Editing a nanobody against a DUF4224 protein

Target, a DUF4224 domain-containing protein from Burkholderiaceae: MSFKILTEDQLEQITGKKRYSAQVAWFRETFGAEPALRANGSIVMTQSAFEQLLLKRLGIETKPADLRDEPRPPVYPVHKKQR

Starting nanobody: EVQLVESGGGLVQPGGSLRLSCAASGRIDGILLMAWYRQAPGKGRELVAGIARSGRTAYADSVKGRFTISRDNAKNTLYLQMNSLRPEDTAVYYCAALSISGSGGRSSPSGLEFYWGQGTLVTVSS

Predicted structure:
Amino acid sequence: MSFKILTEDQLEQITGKKRYSAQVAWFRETFGAEPALRANGSIVMTQSAFEQLLLKRLGIETKPADLRDEPRPPVYPVHKKQR
Amino acid sequence: EVQLVESGGGLVQPGGSLRLSCAASGRIDGILLMAWYRQAPGKGRELVAGIARSGRTAYADSVKGRFTISRDNAKNTLYLQMNSLRPEDTAVYYCAALSISGSGGRSSPSGLEFYWGQGTLVTVSS
């Protein structure tokens, strides 16, 4: 089990955001999560906690309503149909 | 940009076993986790199992104890060992990767991006 804290560089890479408030908004939008914050507003999150959020998101990605917007054209090639 | 290629699907009798493979290539350094999804005829796509870079796993309840997800980091290959197969496991199985959008983030401002393989068919039938 990793106890390492995500670095600022890692958080920028993960979220694509430099501002702390934008990173927090990103976690809210992406995972429905409110990360713990340092006094300066930066995120405090272990690598293990982040991996738990990633694994939980896998379940969100599989919701039936969301699967209708699958990203792969001809995702259903087994029917030999274009869409 | 990550390319995923599945293999190992086929026809098997109930109670049998199969091992699926998924080779990842391209900008694989940003991959944070990989997963198997499946889509049965007439149903939506559902998560089967996922594995994070650290080796932490998650499984759908319907496959716990029967399926094992694993990853060979040296080969950048994801596996799904499927044992005690049942007819309800019949589906197209898809490999997926969740990756940092790095320099590829030009098409996705969120910082993370899902990549999907083409799928491999598993049929469990008498």

The site is mostly helical. One stretch of the target presents nonpolar F50, L54, L55 and L58 beside acidic E51, and the nanobody's CDR3 also reaches target Q13 and W26. Numbering is sequential along each chain, not by an antibody scheme. All structures and outcomes here come from computation, not experiment.

Trial 1. Binder I51 and A52 in CDR2 graze target L55 and rest on E51, respectively, while P109 in CDR3 grazes target K17. What follows from I51→K, A52→R and P109→H? Result: The variant ranks far lower, and the starting design remains the incumbent. No reliable binding pose emerges. Long, charged side chains may fit poorly in CDR2, but no single edit can be blamed.

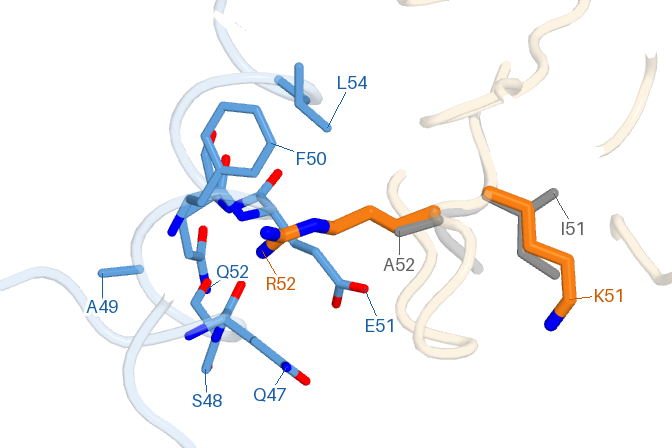
A52→R and I51→K overlaid on the earlier pose near target E51 and Q52, with old side chains gray, new ones orange and target residues blue. In every panel, a dashed line is a polar contact in that particular model; some don't hold up in repeat predictions, and the text doesn't count them.

Trial 2. Binder R56 in CDR2 hydrogen-bonds to target S48 and touches Q52 and L55; F114 in CDR3 lies against target L58 and E61. How do R56→L and F114→L fare? Result: They come out ahead in the prediction and are kept. L56 gives up the hydrogen bond but adds contact with target E51, while L114 retains only L58. Leucine at 56 may suit target L55 and the carbon stems of E51 and Q52, though either edit could supply the gain.

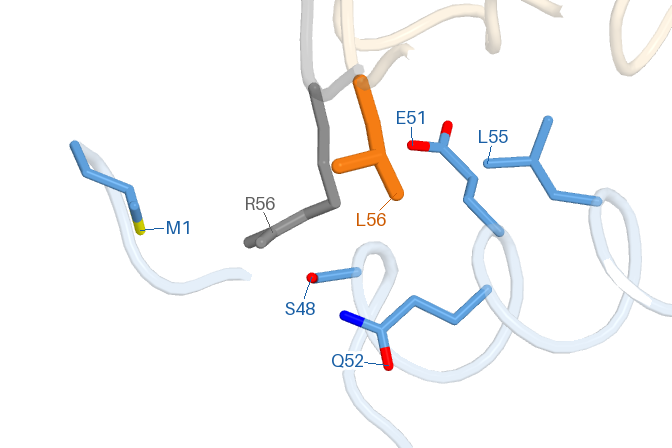
R56→L beside target S48, E51, Q52 and L55.

Trial 3. Binder L33 in CDR1 now touches target L54, L55 and L58, whereas S108 in CDR3 has no steady partner. What do L33→A and S108→G do? Result: The calculation favors them, giving a new incumbent. A33 only brushes target L58, but the pose shifts and binder A35 recovers a contact with L58 lost in trial 2. Less bulk may let the helix settle better, or glycine may loosen CDR3 helpfully.

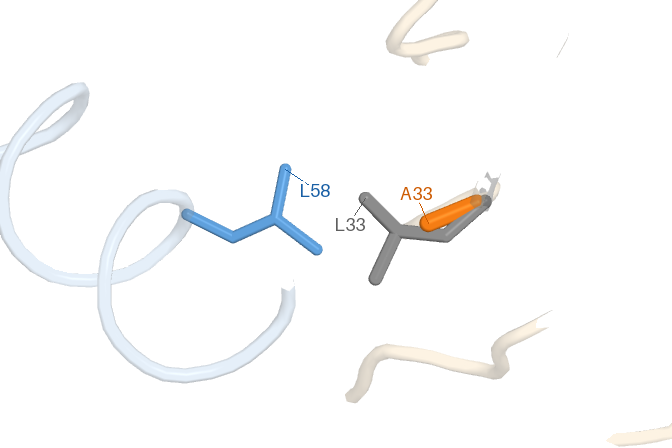
L33→A near target L58, with the old binder overlaid on the new pose.

Trial 4. Binder S54 in CDR2 hydrogen-bonds to target E51 through both backbone and side chain, and I100 in CDR3 rests on target I14. Where do S54→I and I100→R rank? Result: They rank lower and are dropped. I54 touches target Q47 and E51 but keeps only the backbone bond. R100 bonds to the backbone of target Q13 and meets T15 and G16 instead of I14. Losing the hydroxyl bond, the nonpolar pairing or both probably outweighs these additions.

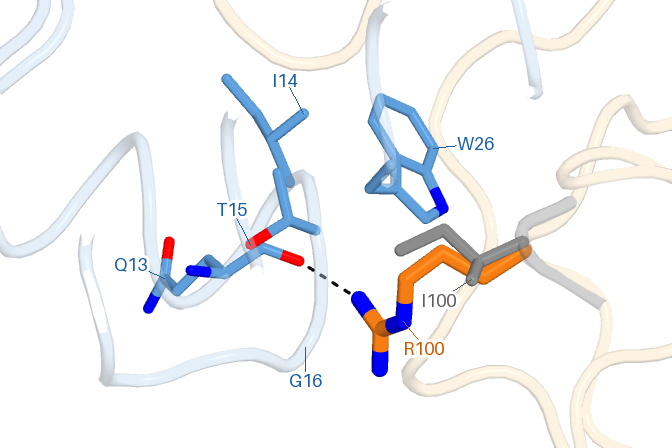
I100→R near target Q13 to G16, with the old binder overlaid on the new pose.

Trial 5. In CDR2, binder R53 grazes target E51, and L56 covers E51, Q52 and L55; in CDR3, L98 touches target L54 and L58. What happens with R53→V, L56→Y and L98→W? Result: The modelled interaction gets much weaker, so the incumbent stays. V53 makes only glancing contacts, Y56 loses target E51, and W98 additionally reaches R57 and E61. Binder A35 and L47 lose target L58, and binder A58 loses target L55, suggesting that the larger rings push the helix out of place.

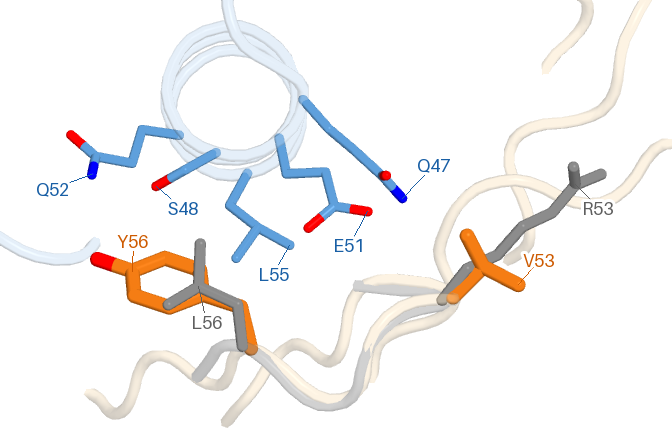
L56→Y and R53→V beside target Q47, E51, Q52 and L55.

Trial 6. Binder A58 in CDR2 touches target L55. In CDR3, P109 has no steady partner and S110 skims target T15, G16 and K17. How do A58→T, P109→S and S110→N compare? Result: This variant ranks higher and becomes the incumbent. T58 keeps target L55, and S109 meets K17. N110 hydrogen-bonds to the backbone of target Q13 and I14, while its own backbone bonds to W26 and the backbone of T15. Asparagine's amide suits exposed backbone groups, so this network is a plausible cause, although the accompanying edits may contribute.

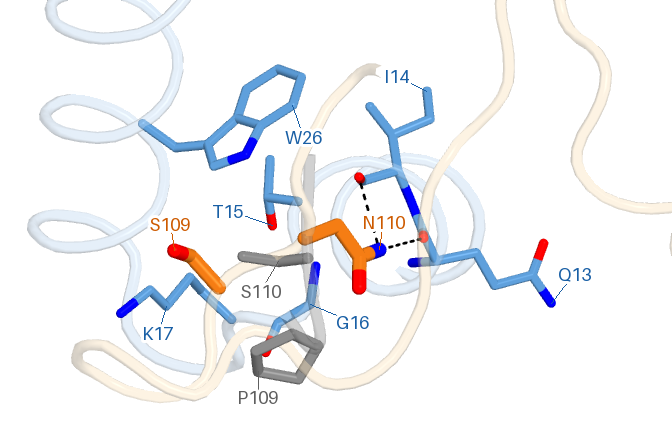
S110→N and P109→S beside target Q13 to K17 and W26.

Trial 7. Binder R27 in CDR1 makes no lasting contact, and G108 in CDR3 skims target G16 and K17. What is the effect of R27→Q and G108→W? Result: The calculation disfavors the pair, and it is discarded. Q27 stays unengaged. W108 reaches target R57, but binder N110 loses its bonds to target Q13 and I14. Replacing flexible glycine with a large ring probably distorts the neighboring loop.

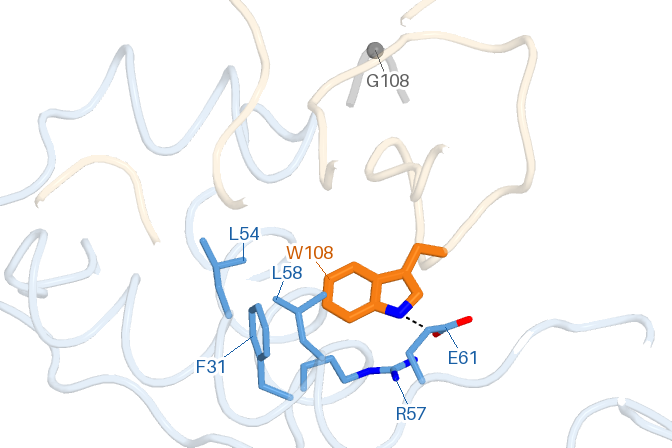
G108→W near target F31 and R57, with the old binder overlaid on the new pose.

Trial 8. In CDR3, binder I100 rests on target I14, and R106 has no regular partner. What comes of I100→L and R106→S? Result: The ranking is about level, and the incumbent stays. L100 still touches target I14 and S106 remains free, suggesting that a similar aliphatic side chain serves equally at 100.

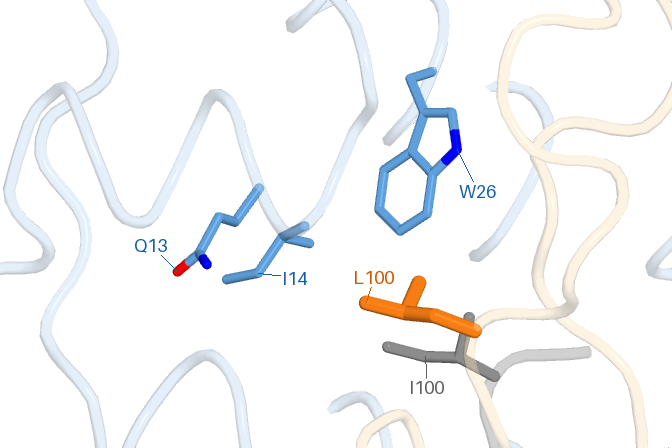
I100→L beside target Q13, I14 and W26.

Trial 9. Neither G111 nor E113 in the binder's CDR3 touches the target consistently. How do G111→I and E113→H fare? Result: The modelled interaction is essentially unchanged, and neither edit is kept. Binder L112 gains contact with target L54, but the new side chains find no steady partners, which may explain the tolerance.

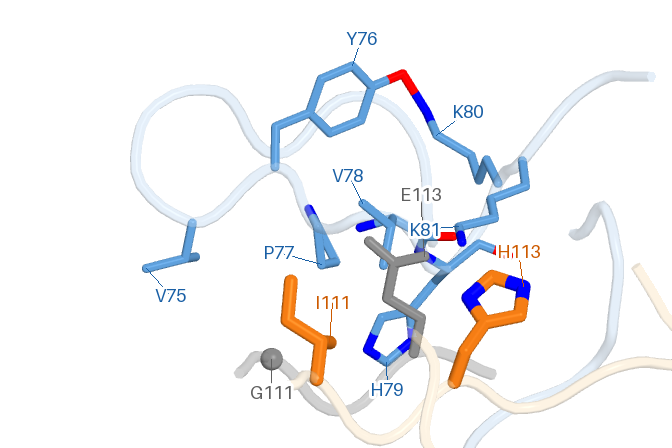
E113→H and G111→I with target V75 to K81.

Trial 10. Binder I100 touches target I14, while binder R27 and R106 lack steady contacts. Where do R27→W, I100→W and R106→S rank? Result: They come out behind in the prediction and are dropped. W27 and S106 are unengaged. W100 touches target I14 and W26, yet binder N110 loses its bonds to target Q13 and I14, and binder L32 loses target F50. Since R106→S is tolerated in trial 8, crowding at 100 is a reasonable suspect.

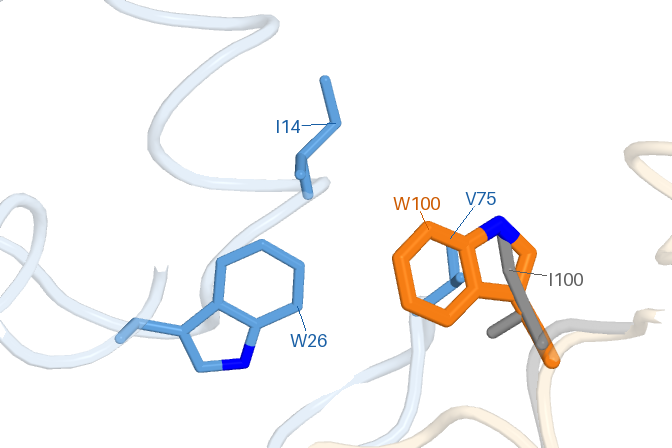
I100→W near target I14 and W26, with the old binder overlaid on the new pose.

Trial 11. Binder A52 lies against target E51, and binder L98 against target L54 and L58. What do A52→R and L98→E do? Result: The variant is expected to be a much weaker binder and is rejected. Its pose is too uncertain to assign contacts. Glutamate would put charge against target leucines, and arginine may lack room despite nearby acidic E51. Trial 1 also includes A52→R, but neither trial isolates it.

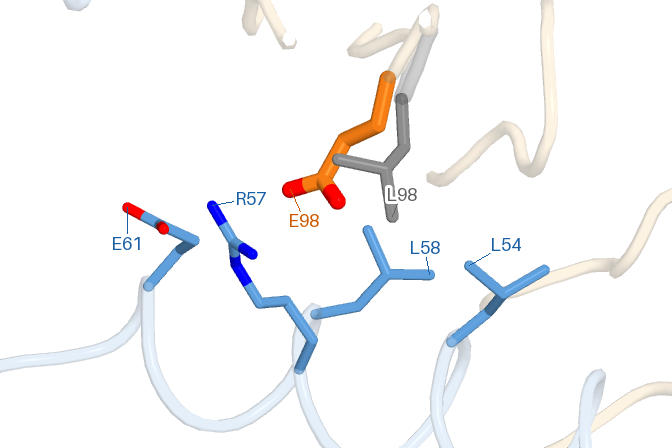
L98→E overlaid on the earlier pose near target L54, R57, L58 and E61.

Trial 12. Binder S103 and R106 in CDR3 have no lasting target contacts. What follows from S103→E and R106→Y? Result: The prediction is roughly a tie, leaving the incumbent in place. Neither replacement engages the target steadily, so these positions appear to tolerate changes in charge.

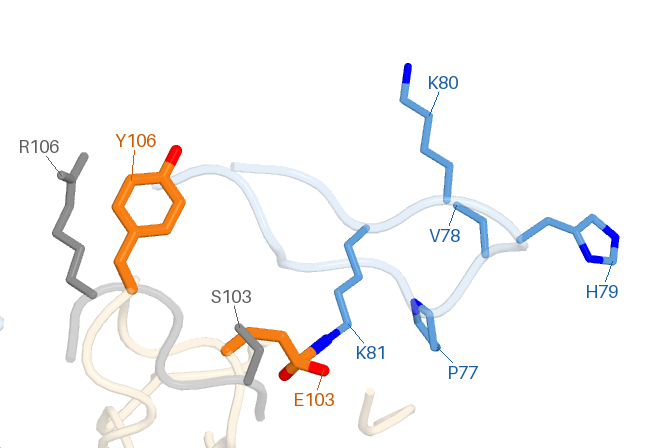
S103→E and R106→Y with target P77 to K81.

Trial 13. Binder A35 in CDR1 touches target L58. In CDR3, G102 is unengaged, and N110 bonds to target Q13, I14, T15 and W26. How do A35→R, G102→R and N110→Q compare? Result: They are strongly disfavored by the calculation and discarded. Without a dependable pose, contacts cannot explain why. Arginine at 35 might collide with target L58, and glutamine might be too long to reproduce asparagine's bonds.

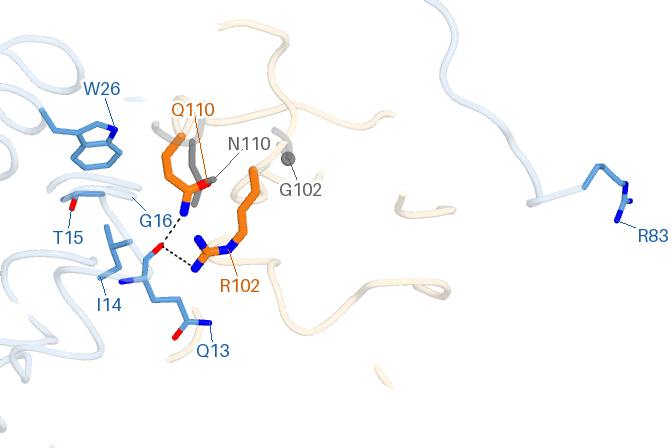
N110→Q and G102→R with target Q13 to G16, W26 and R83.

Trial 14. Binder I100 contacts target I14, and binder S103 has no steady partner. What happens with I100→L and S103→N? Result: The variant ranks about the same and is not adopted. L100 preserves the contact and N103 adds none, consistent with trials 8 and 12.

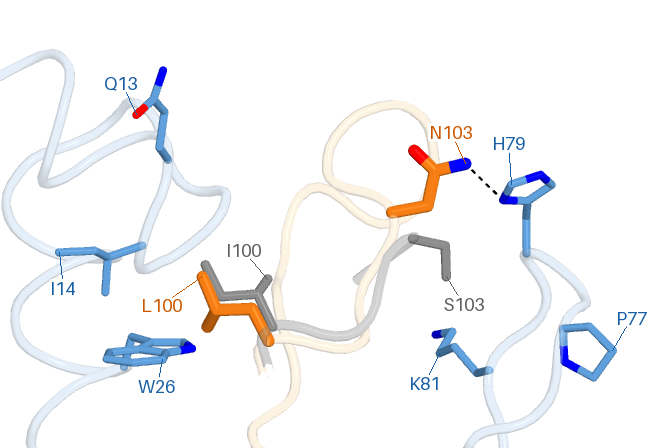
I100→L and S103→N with target I14, W26, P77 and H79.

Trial 15. Binder I100 and S109 touch target I14 and K17, respectively, while binder E113 is free. What is the effect of I100→L, S109→A and E113→H? Result: The calculation has no clear preference, so the incumbent stays. L100 keeps target I14, H113 remains free, and A109 only brushes target T15, K17 and W26. The serine hydroxyl at 109 therefore seems dispensable.

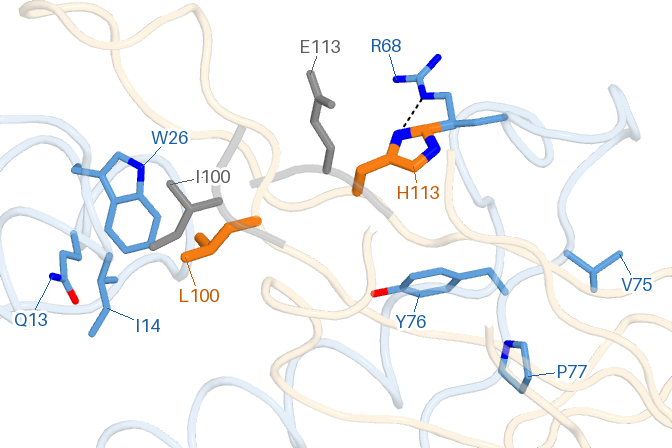
I100→L and E113→H with target I14, W26, R68 and Y76.

Trial 16. Binder L56 covers target E51, Q52 and L55, and binder L114 now touches target E61. How do L56→S and L114→W fare? Result: The modelled interaction gets weaker, and both are dropped. S56 scarcely reaches its former partners. W114 adds target L58, but binder L98 loses both L54 and L58, and binder N110 loses its bond to target Q13. Serine may cover too little surface, while tryptophan may displace a useful neighbor.

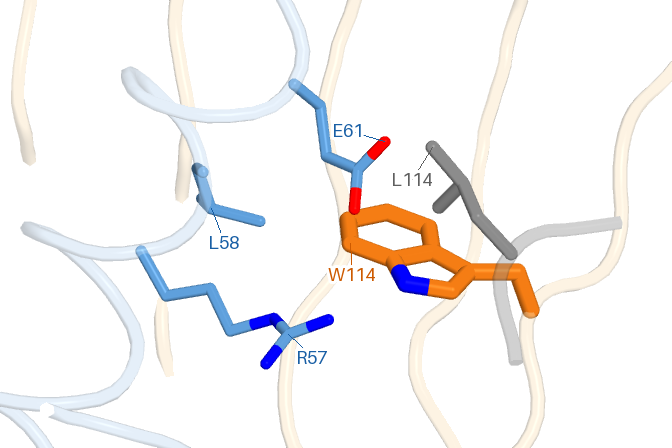
L114→W beside target R57, L58 and E61.

The best design overall comes from trial 6 and carries L33→A, R56→L, A58→T, S108→G, P109→S, S110→N and F114→L. It ranks far higher than the start, with a confidently predicted interface.

Final nanobody: EVQLVESGGGLVQPGGSLRLSCAASGRIDGILAMAWYRQAPGKGRELVAGIARSGLTTYADSVKGRFTISRDNAKNTLYLQMNSLRPEDTAVYYCAALSISGSGGRSGSNGLELYWGQGTLVTVSS

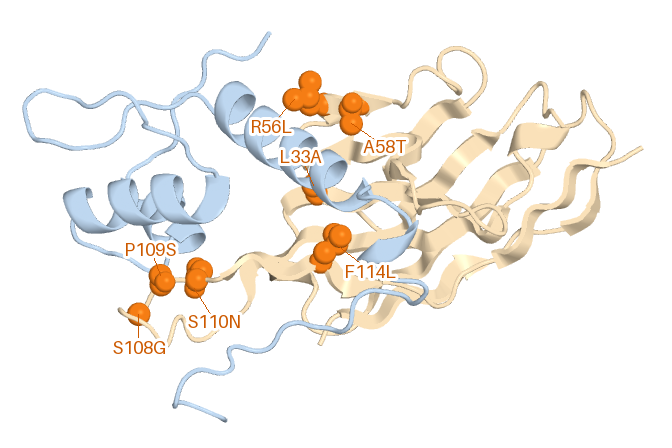
The final complex, with the target pale blue, the binder pale orange and side chains that differ from the start as orange spheres.

The predictions favor small and medium side chains around the target's nonpolar helix face. Binder L32, A35, L47, L56, T58 and L98 together cover target F50, L54, L55 and L58, with alanine sufficient at binder position 33. Hydrogen bonds border this patch: framework Y37 bonds to the backbone of target L58, and binder S54 bonds to target E51, which also rests against the binder's small A52.

In CDR3, they favor isoleucine or leucine at 100 against target I14, and asparagine at 110 along the backbone of target Q13 to T15, with glycine nearby at 108. Binder L112, never edited, covers target W26, T30, F31 and R57. Binder positions 103, 106, 111 and 113 appear tolerant.

The calculation disfavors combinations that put tryptophan at binder positions 98, 100, 108 or 114, introduce charge at 35, 52, 98 or 100, remove the hydroxyl at 54, or replace L56 with serine or tyrosine. Each warning rests on grouped edits, but together they suggest avoiding new contacts that cost the existing packing and hydrogen bonds.